# Mutating a helical minibinder against tetratricopeptide repeat protein 28

The target is tetratricopeptide repeat protein 28 from Pleocyemata, possibly a single domain of it.

Target sequence: MSSLRAISVAAVTPSRTGAADAVSYMQQDLAVAKSLGDIAGECRAHGNLGSAYFSKGNYKEALTSHRYQLVLAMKCKDTQAAASALTSLGKWTQ

Starting design: GKKEEIKKVREKYAKEFAKLMAMISKAAAKMEARDPDDDEDEEEAEEIMEKLLKSFDKLVENYLKDLEKIEKRD

Predicted structure:
Amino acid sequence: MSSLRAISVAAVTPSRTGAADAVSYMQQDLAVAKSLGDIAGECRAHGNLGSAYFSKGNYKEALTSHRYQLVLAMKCKDTQAAASALTSLGKWTQ
Amino acid sequence: GKKEEIKKVREKYAKEFAKLMAMISKAAAKMEARDPDDDEDEEEAEEIMEKLLKSFDKLVENYLKDLEKIEKRD
């Protein structure tokens, strides 16, 4: 009863300071992954950043993030992350 | 009008984006299929992908500049 509702509330109510705060947290997540040598975490952080930037209309930043996502996904042999990055880059063919 | 100009810019770049995406997709598939123990093959594949992604970045930059010119002419 309460755990699904609590998860839904947490998922719907992100940082109160808006999109800039969300990007800030994702940039911190990226920095931590880099400091730990966590290539998979770095890849995930770039994917999240790219999606956030694209939603804000920051298309150049989104492109940079998804480019890094693709490169790191290839290094990790993460086929799903690579496909996600290619789909995001492919939005430019529209 | 601006709407028609934006459409023409999009059409101008659409073919170039499609060509680059096809090349990037092909390079990614080649990297996935390559022998990880072959250092020359791995280095070559990474160099090709890097060049393609730089070209893609430049194409996006030019596209956005052309769109911005249209929007700023008011």

The starting design is a 74-residue minibinder with two helices joined by a loop, and it has no well-defined placement on the target. All structures and binding effects here are computed, not measured, and may be mistaken. Every mutation is in the binder, and each mutant is built from the running best and compared with it.

## 1. S25A/E46M

Binder S25 lies in the first helix and E46 in the second, neither with assignable contacts. The pair is predicted to be tolerated, with no real gain. The placement stays uncertain, and the starting design remains the running best.

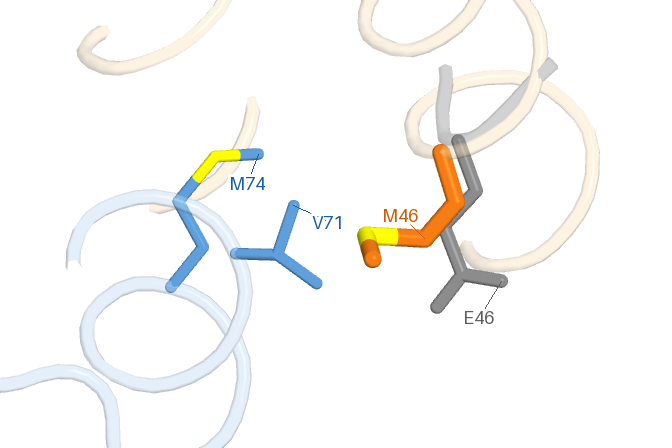
E46M beside target V71 and M74, with the old side chain in gray, the new one in orange and target residues in blue. Each close-up shows one of several predicted models, with close polar atoms joined by dashes; the text follows the consensus of the predictions, so the two can differ.

## 2. L53T

Binder L53, in the second helix, has no established partner. Threonine is predicted to be damaging and is dropped. No reliable contacts explain this, though a β-branched threonine generally suits a helix less well than leucine.

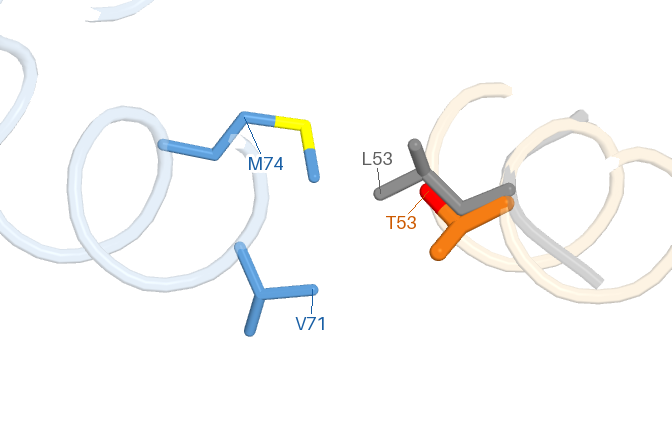
L53T near target V71 and M74, with the old binder superimposed on the new pose.

## 3. F56W

Binder F56 sits one turn further along, also without a defined contact. Enlarging its ring is predicted to be damaging, so phenylalanine stays. The placement is still too uncertain to show why.

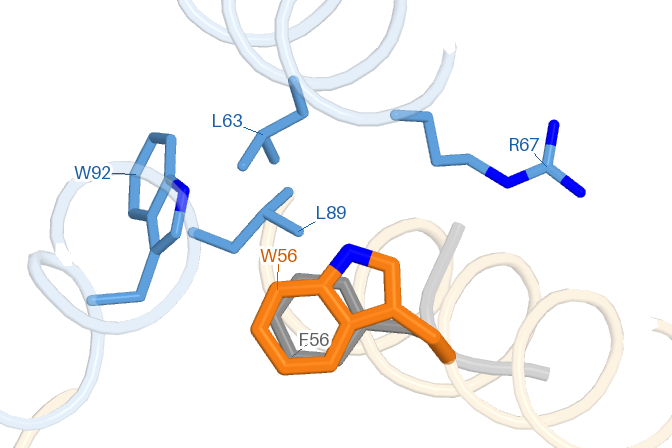
F56W with target L63, R67, L89 and W92.

## 4. I6E/M31Y/Y63K

Binder I6 and M31 belong to the first helix and Y63 to the second, all without known partners. This mutant is predicted to be advantageous and becomes the running best.

The binder now takes a definite position. Its Y31 rests against target M74 and K75, its K63 hydrogen-bonds to the backbone of target W92 and Q94, and its E6 makes no lasting contact. Two separated anchors may fix the orientation, but no single mutation can be credited.

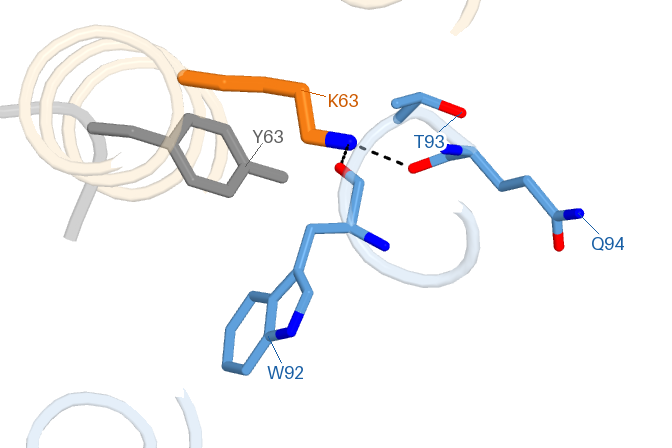
Y63K with target W92, T93 and Q94.

## 5. R10H/L53M

Binder R10, in the first helix, lies against target Q94 and hydrogen-bonds to its backbone, while binder L53 packs against target R67 and L70. Changing both is predicted to be damaging, and neither change is kept. The defined placement disappears. Histidine may be too short to keep the hydrogen bond, or flexible methionine may fit less snugly than leucine.

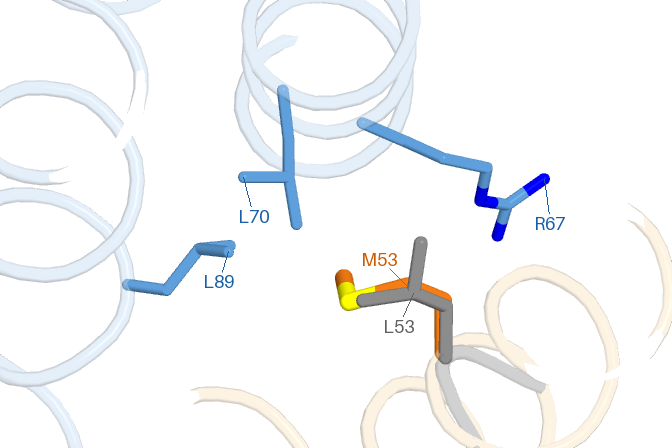
L53M with target R67, L70 and L89.

## 6. R34E/D35P

In the binder's loop, R34 sits near the like charge of target K77, and D35 has no persistent partner. The double mutation is predicted to be advantageous and is carried forward. Binder E34 forms no stable contact, and P35 only grazes target K77. The benefit plausibly comes from removing repulsion, from proline stiffening the loop, or from both.

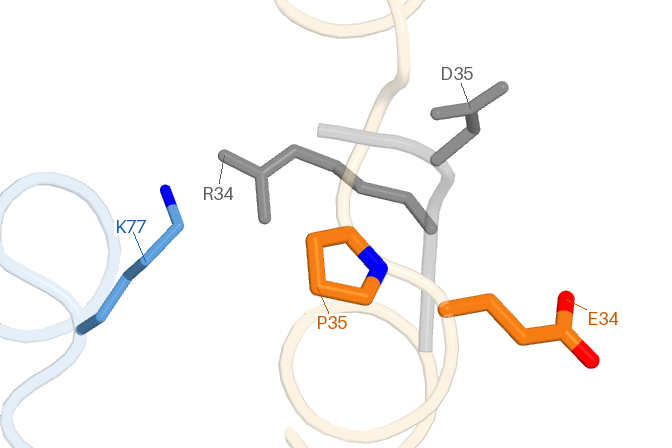
R34E and D35P near target K77, with the old binder superimposed on the new pose.

## 7. F17S/E46M

Binder F17, in the first helix, rests on target T93, and binder E46 forms a salt bridge with target K75. Together the mutations are predicted to be advantageous, giving a new running best.

Binder S17 still meets target T93, M46 packs against target M74 and K75, and binder L64 gains contact with target W92. Nonpolar packing against methionine and the lysine's carbon chain may outweigh an exposed salt bridge. However, E46M is not isolated here, and it brought no gain alongside S25A when the binder lacked a defined placement.

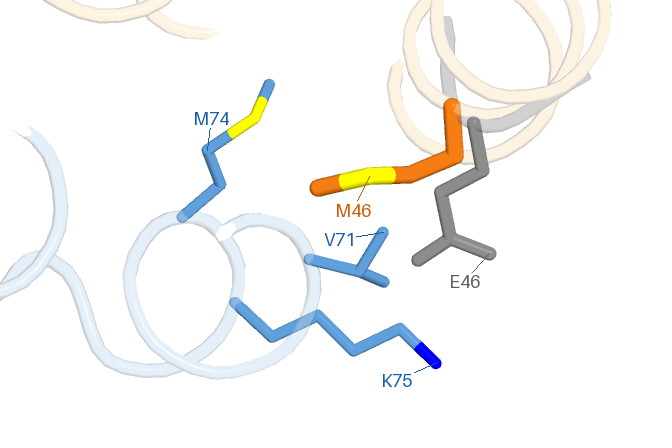
E46M with target V71, M74 and K75.

## 8. M49A

From the second helix, binder M49 spans target L70 and M74. Trimming it to alanine is predicted to be damaging, so methionine stays. A49 keeps target M74 but loses L70. New contacts from binder A28 to target M74 and from binder Y31 to target K77 apparently cannot replace the long hydrophobic side chain.

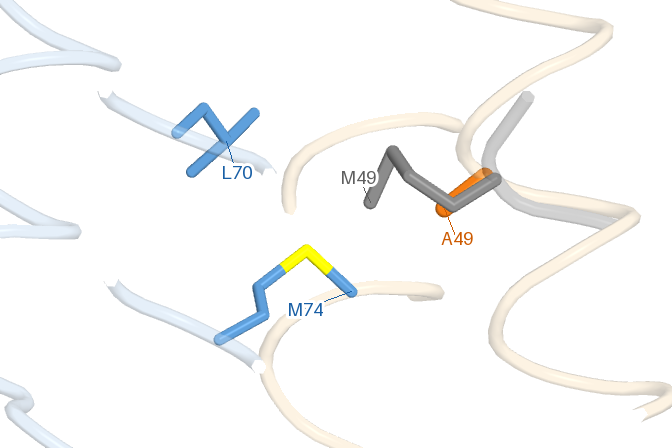
M49A with target L70 and M74.

## 9. A14N/A28I/M49K

In the first helix, binder A14 brushes target T93, and A28 brushes target M74 and L86. Binder M49 covers target L70 and M74. The combination is predicted to be severely damaging and is discarded. The binder no longer has a reliable placement. A lysine charge against a hydrophobic patch is a likely cause, although crowding from either enlarged alanine site could contribute.

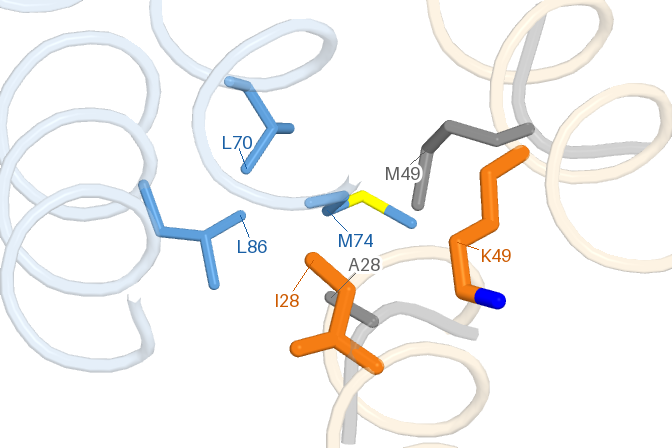
A28I and M49K with target L70, M74 and L86.

## 10. E42W

Binder E42, early in the second helix, makes only glancing contact with target K75. Tryptophan here is predicted to be strongly damaging and is not kept. W42 packs against target M74 and K77, yet distant binder L64 loses target Y59. The bulky ring may tilt the helix, gaining contact at one end at the expense of the other.

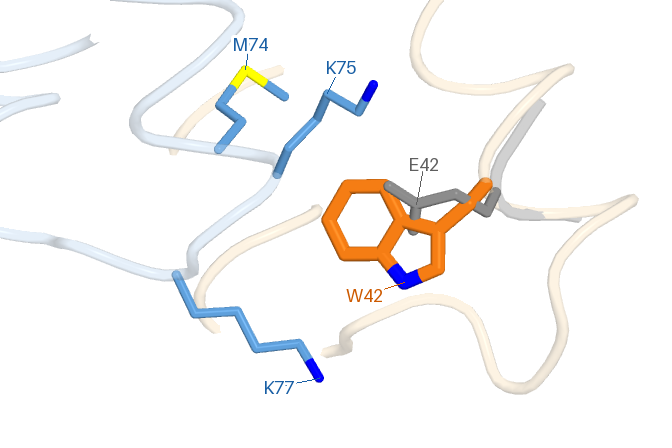
E42W with target M74, K75 and K77.

## 11. R10E/V60A

Binder R10 hydrogen-bonds to the backbone of target Q94, and binder V60, in the second helix, nestles against target L63 and W92. This mutant is predicted to be heavily damaging and is set aside.

E10 has no steady partner, and A60 retains only target W92. Binder S17 also loses its packing with target T93, as does binder D57 with target L63. Glutamate cannot donate arginine's hydrogen bond and alanine fills less space, so either could loosen the interface.

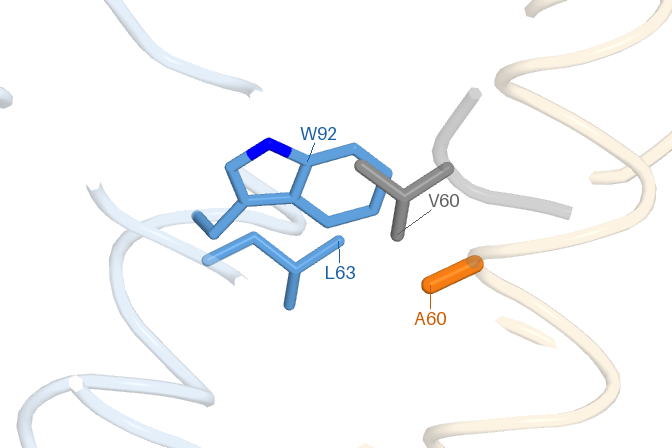
V60A with target L63 and W92.

## 12. K8A/A45L

Neither binder K8, in the first helix, nor A45, in the second, holds a target contact. The mutations are predicted to be tolerated, leaving the running best unchanged. Both new residues also stay off the target, which probably explains the neutral result. Binder M49 loses contact with target L70 without evident cost, so that contact alone may not explain M49A.

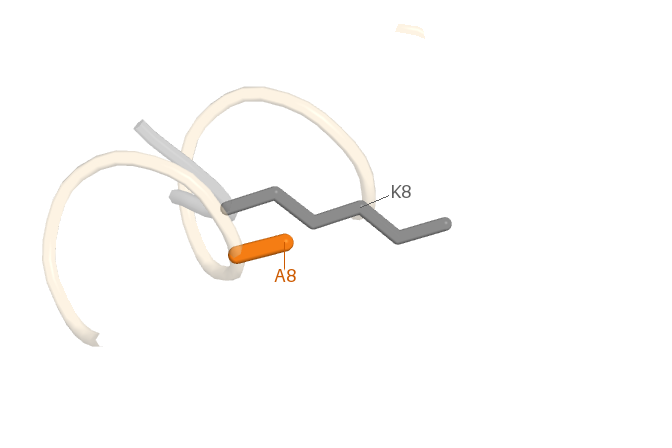
K8A, with no target residue near enough to draw.

## 13. S17L

Binder S17 sits against target T93. Leucine is predicted to be advantageous and joins the running best. L17 has the same partner, but probably offers more nonpolar surface to the threonine's methyl group and supports the helix better than serine. It is not compared directly with the original phenylalanine.

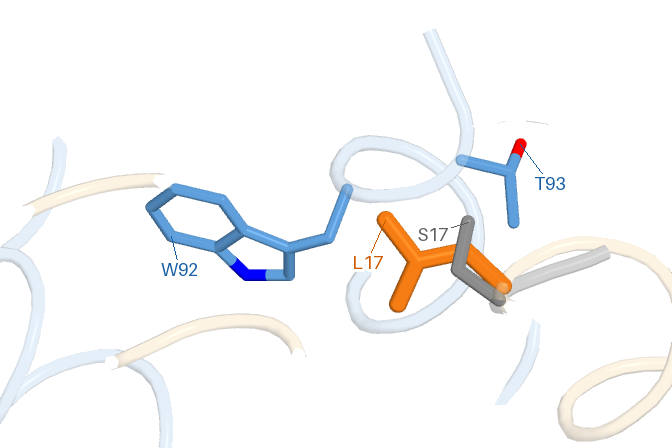
S17L with target W92 and T93.

## 14. E42D/E50L/L53V

Along the second helix, binder E42 grazes target K75, E50 grazes target R67 and V71, and L53 lies across target R67 and L70. The set is predicted to be damaging and is dropped.

D42 has no lasting contact, while L50 and V53 both meet target R67, with V53 missing L70. Binder F56 loses target L63, and binder K54 presses against the like-charged target R67. Thinner packing and added repulsion could both contribute.

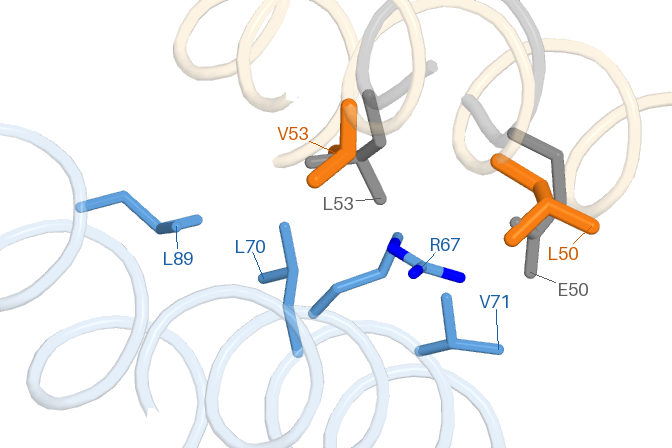
L53V and E50L with target R67, L70, V71 and L89.

## 15. E32A/P36D/D57A

Binder E32, in the first helix, leans on target T79, while loop residue P36 has no steady partner. Binder D57 packs against target L63 and forms a salt bridge with target R67. Replacing all three is predicted to be damaging, so the running best stands.

A32 only skims target M74, D36 stays free, and A57 touches target L63 and R67 without pairing charges. Binder L53 also loses target R67. These losses seem to outweigh new contacts with target K77, namely packing from binder Y31 and a salt bridge from binder E42.

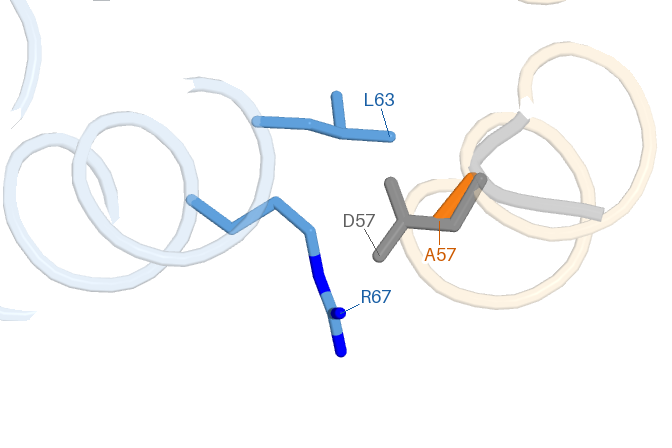
D57A with target L63 and R67.

## 16. S25A

Binder S25 lightly touches target L86. Alanine is predicted to be tolerated, but offers no gain and is not adopted. A25 makes the same marginal contact, suggesting that the hydroxyl matters little.

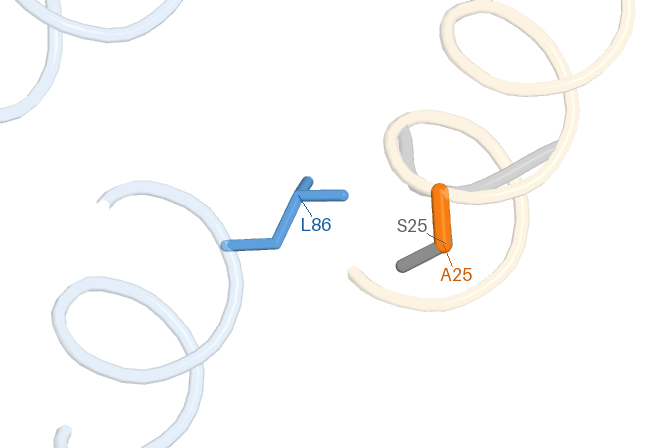
S25A with target L86.

## 17. A18N/I24L

In the first helix, binder A18 skims target T93, and I24 skims target L70 and L86. The pair is predicted to be damaging and is not retained. N18 packs against target T93, while L24 keeps only a faint touch on target L86. These small shifts give no clear explanation, though asparagine favors helices less than alanine does.

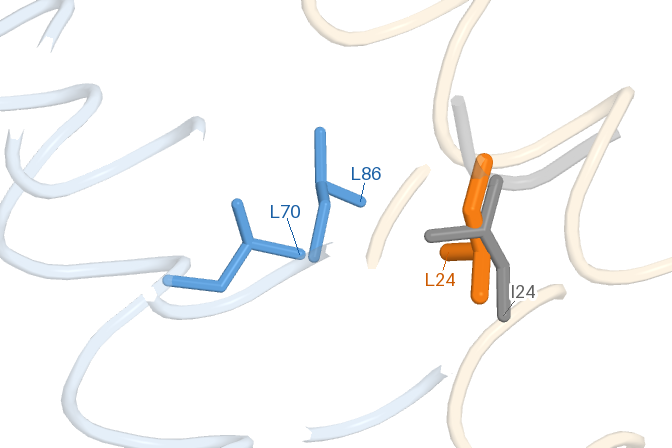
I24L with target L70 and L86.

## The best design and what the target favors

Mutant 13 is the overall best, carrying I6E/F17L/M31Y/R34E/D35P/E46M/Y63K relative to the start. It is predicted to be far better than the starting design, with a confidently modelled interface.

Final design: GKKEEEKKVREKYAKELAKLMAMISKAAAKYEAEPPDDDEDEEEAMEIMEKLLKSFDKLVENKLKDLEKIEKRD

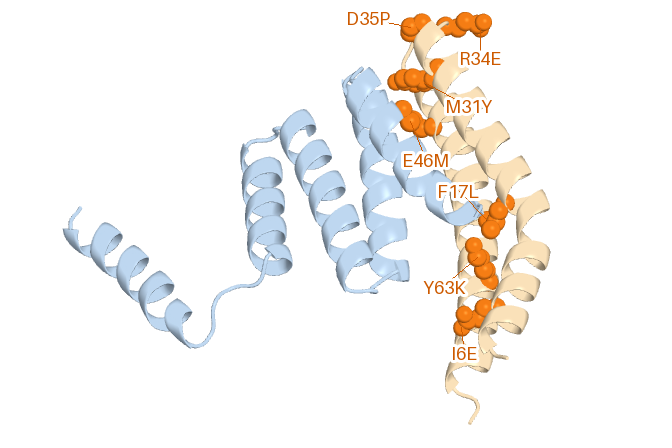
The final complex, with the target in pale blue, the binder in pale orange and side chains that differ from the start as orange spheres.

The predictions favor a long hydrophobic stripe on the binder's second helix. Binder M46, M49 and L53 cover target R67, L70, M74 and K75, while binder F56, V60 and L64 cover target Y59, L63, L89 and W92. From the first helix, binder L17 meets target T93, and M21 spans target L86, L89, G90 and T93. Binder Y31 packs against target M74 and hydrogen-bonds to its backbone, and neighboring E32 rests on target T79.

Around this core, the predictions favor acidic binder residues at 57 and 61, facing target R67 and K60, and long hydrogen-bond donors near the target's C-terminal backbone. Binder K63 fills that role in the final design, and both mutants that replace binder R10 fare worse, though neither isolates it.

The predictions argue against alanine at binder position 49 and tryptophan at 42, and, before any placement is defined, against threonine at 53 and tryptophan at 56. Less certainly, since the evidence comes from combined mutations, they also disfavor a charge at binder position 49, smaller side chains at 53, 57 and 60, and a positive loop residue beside target K77.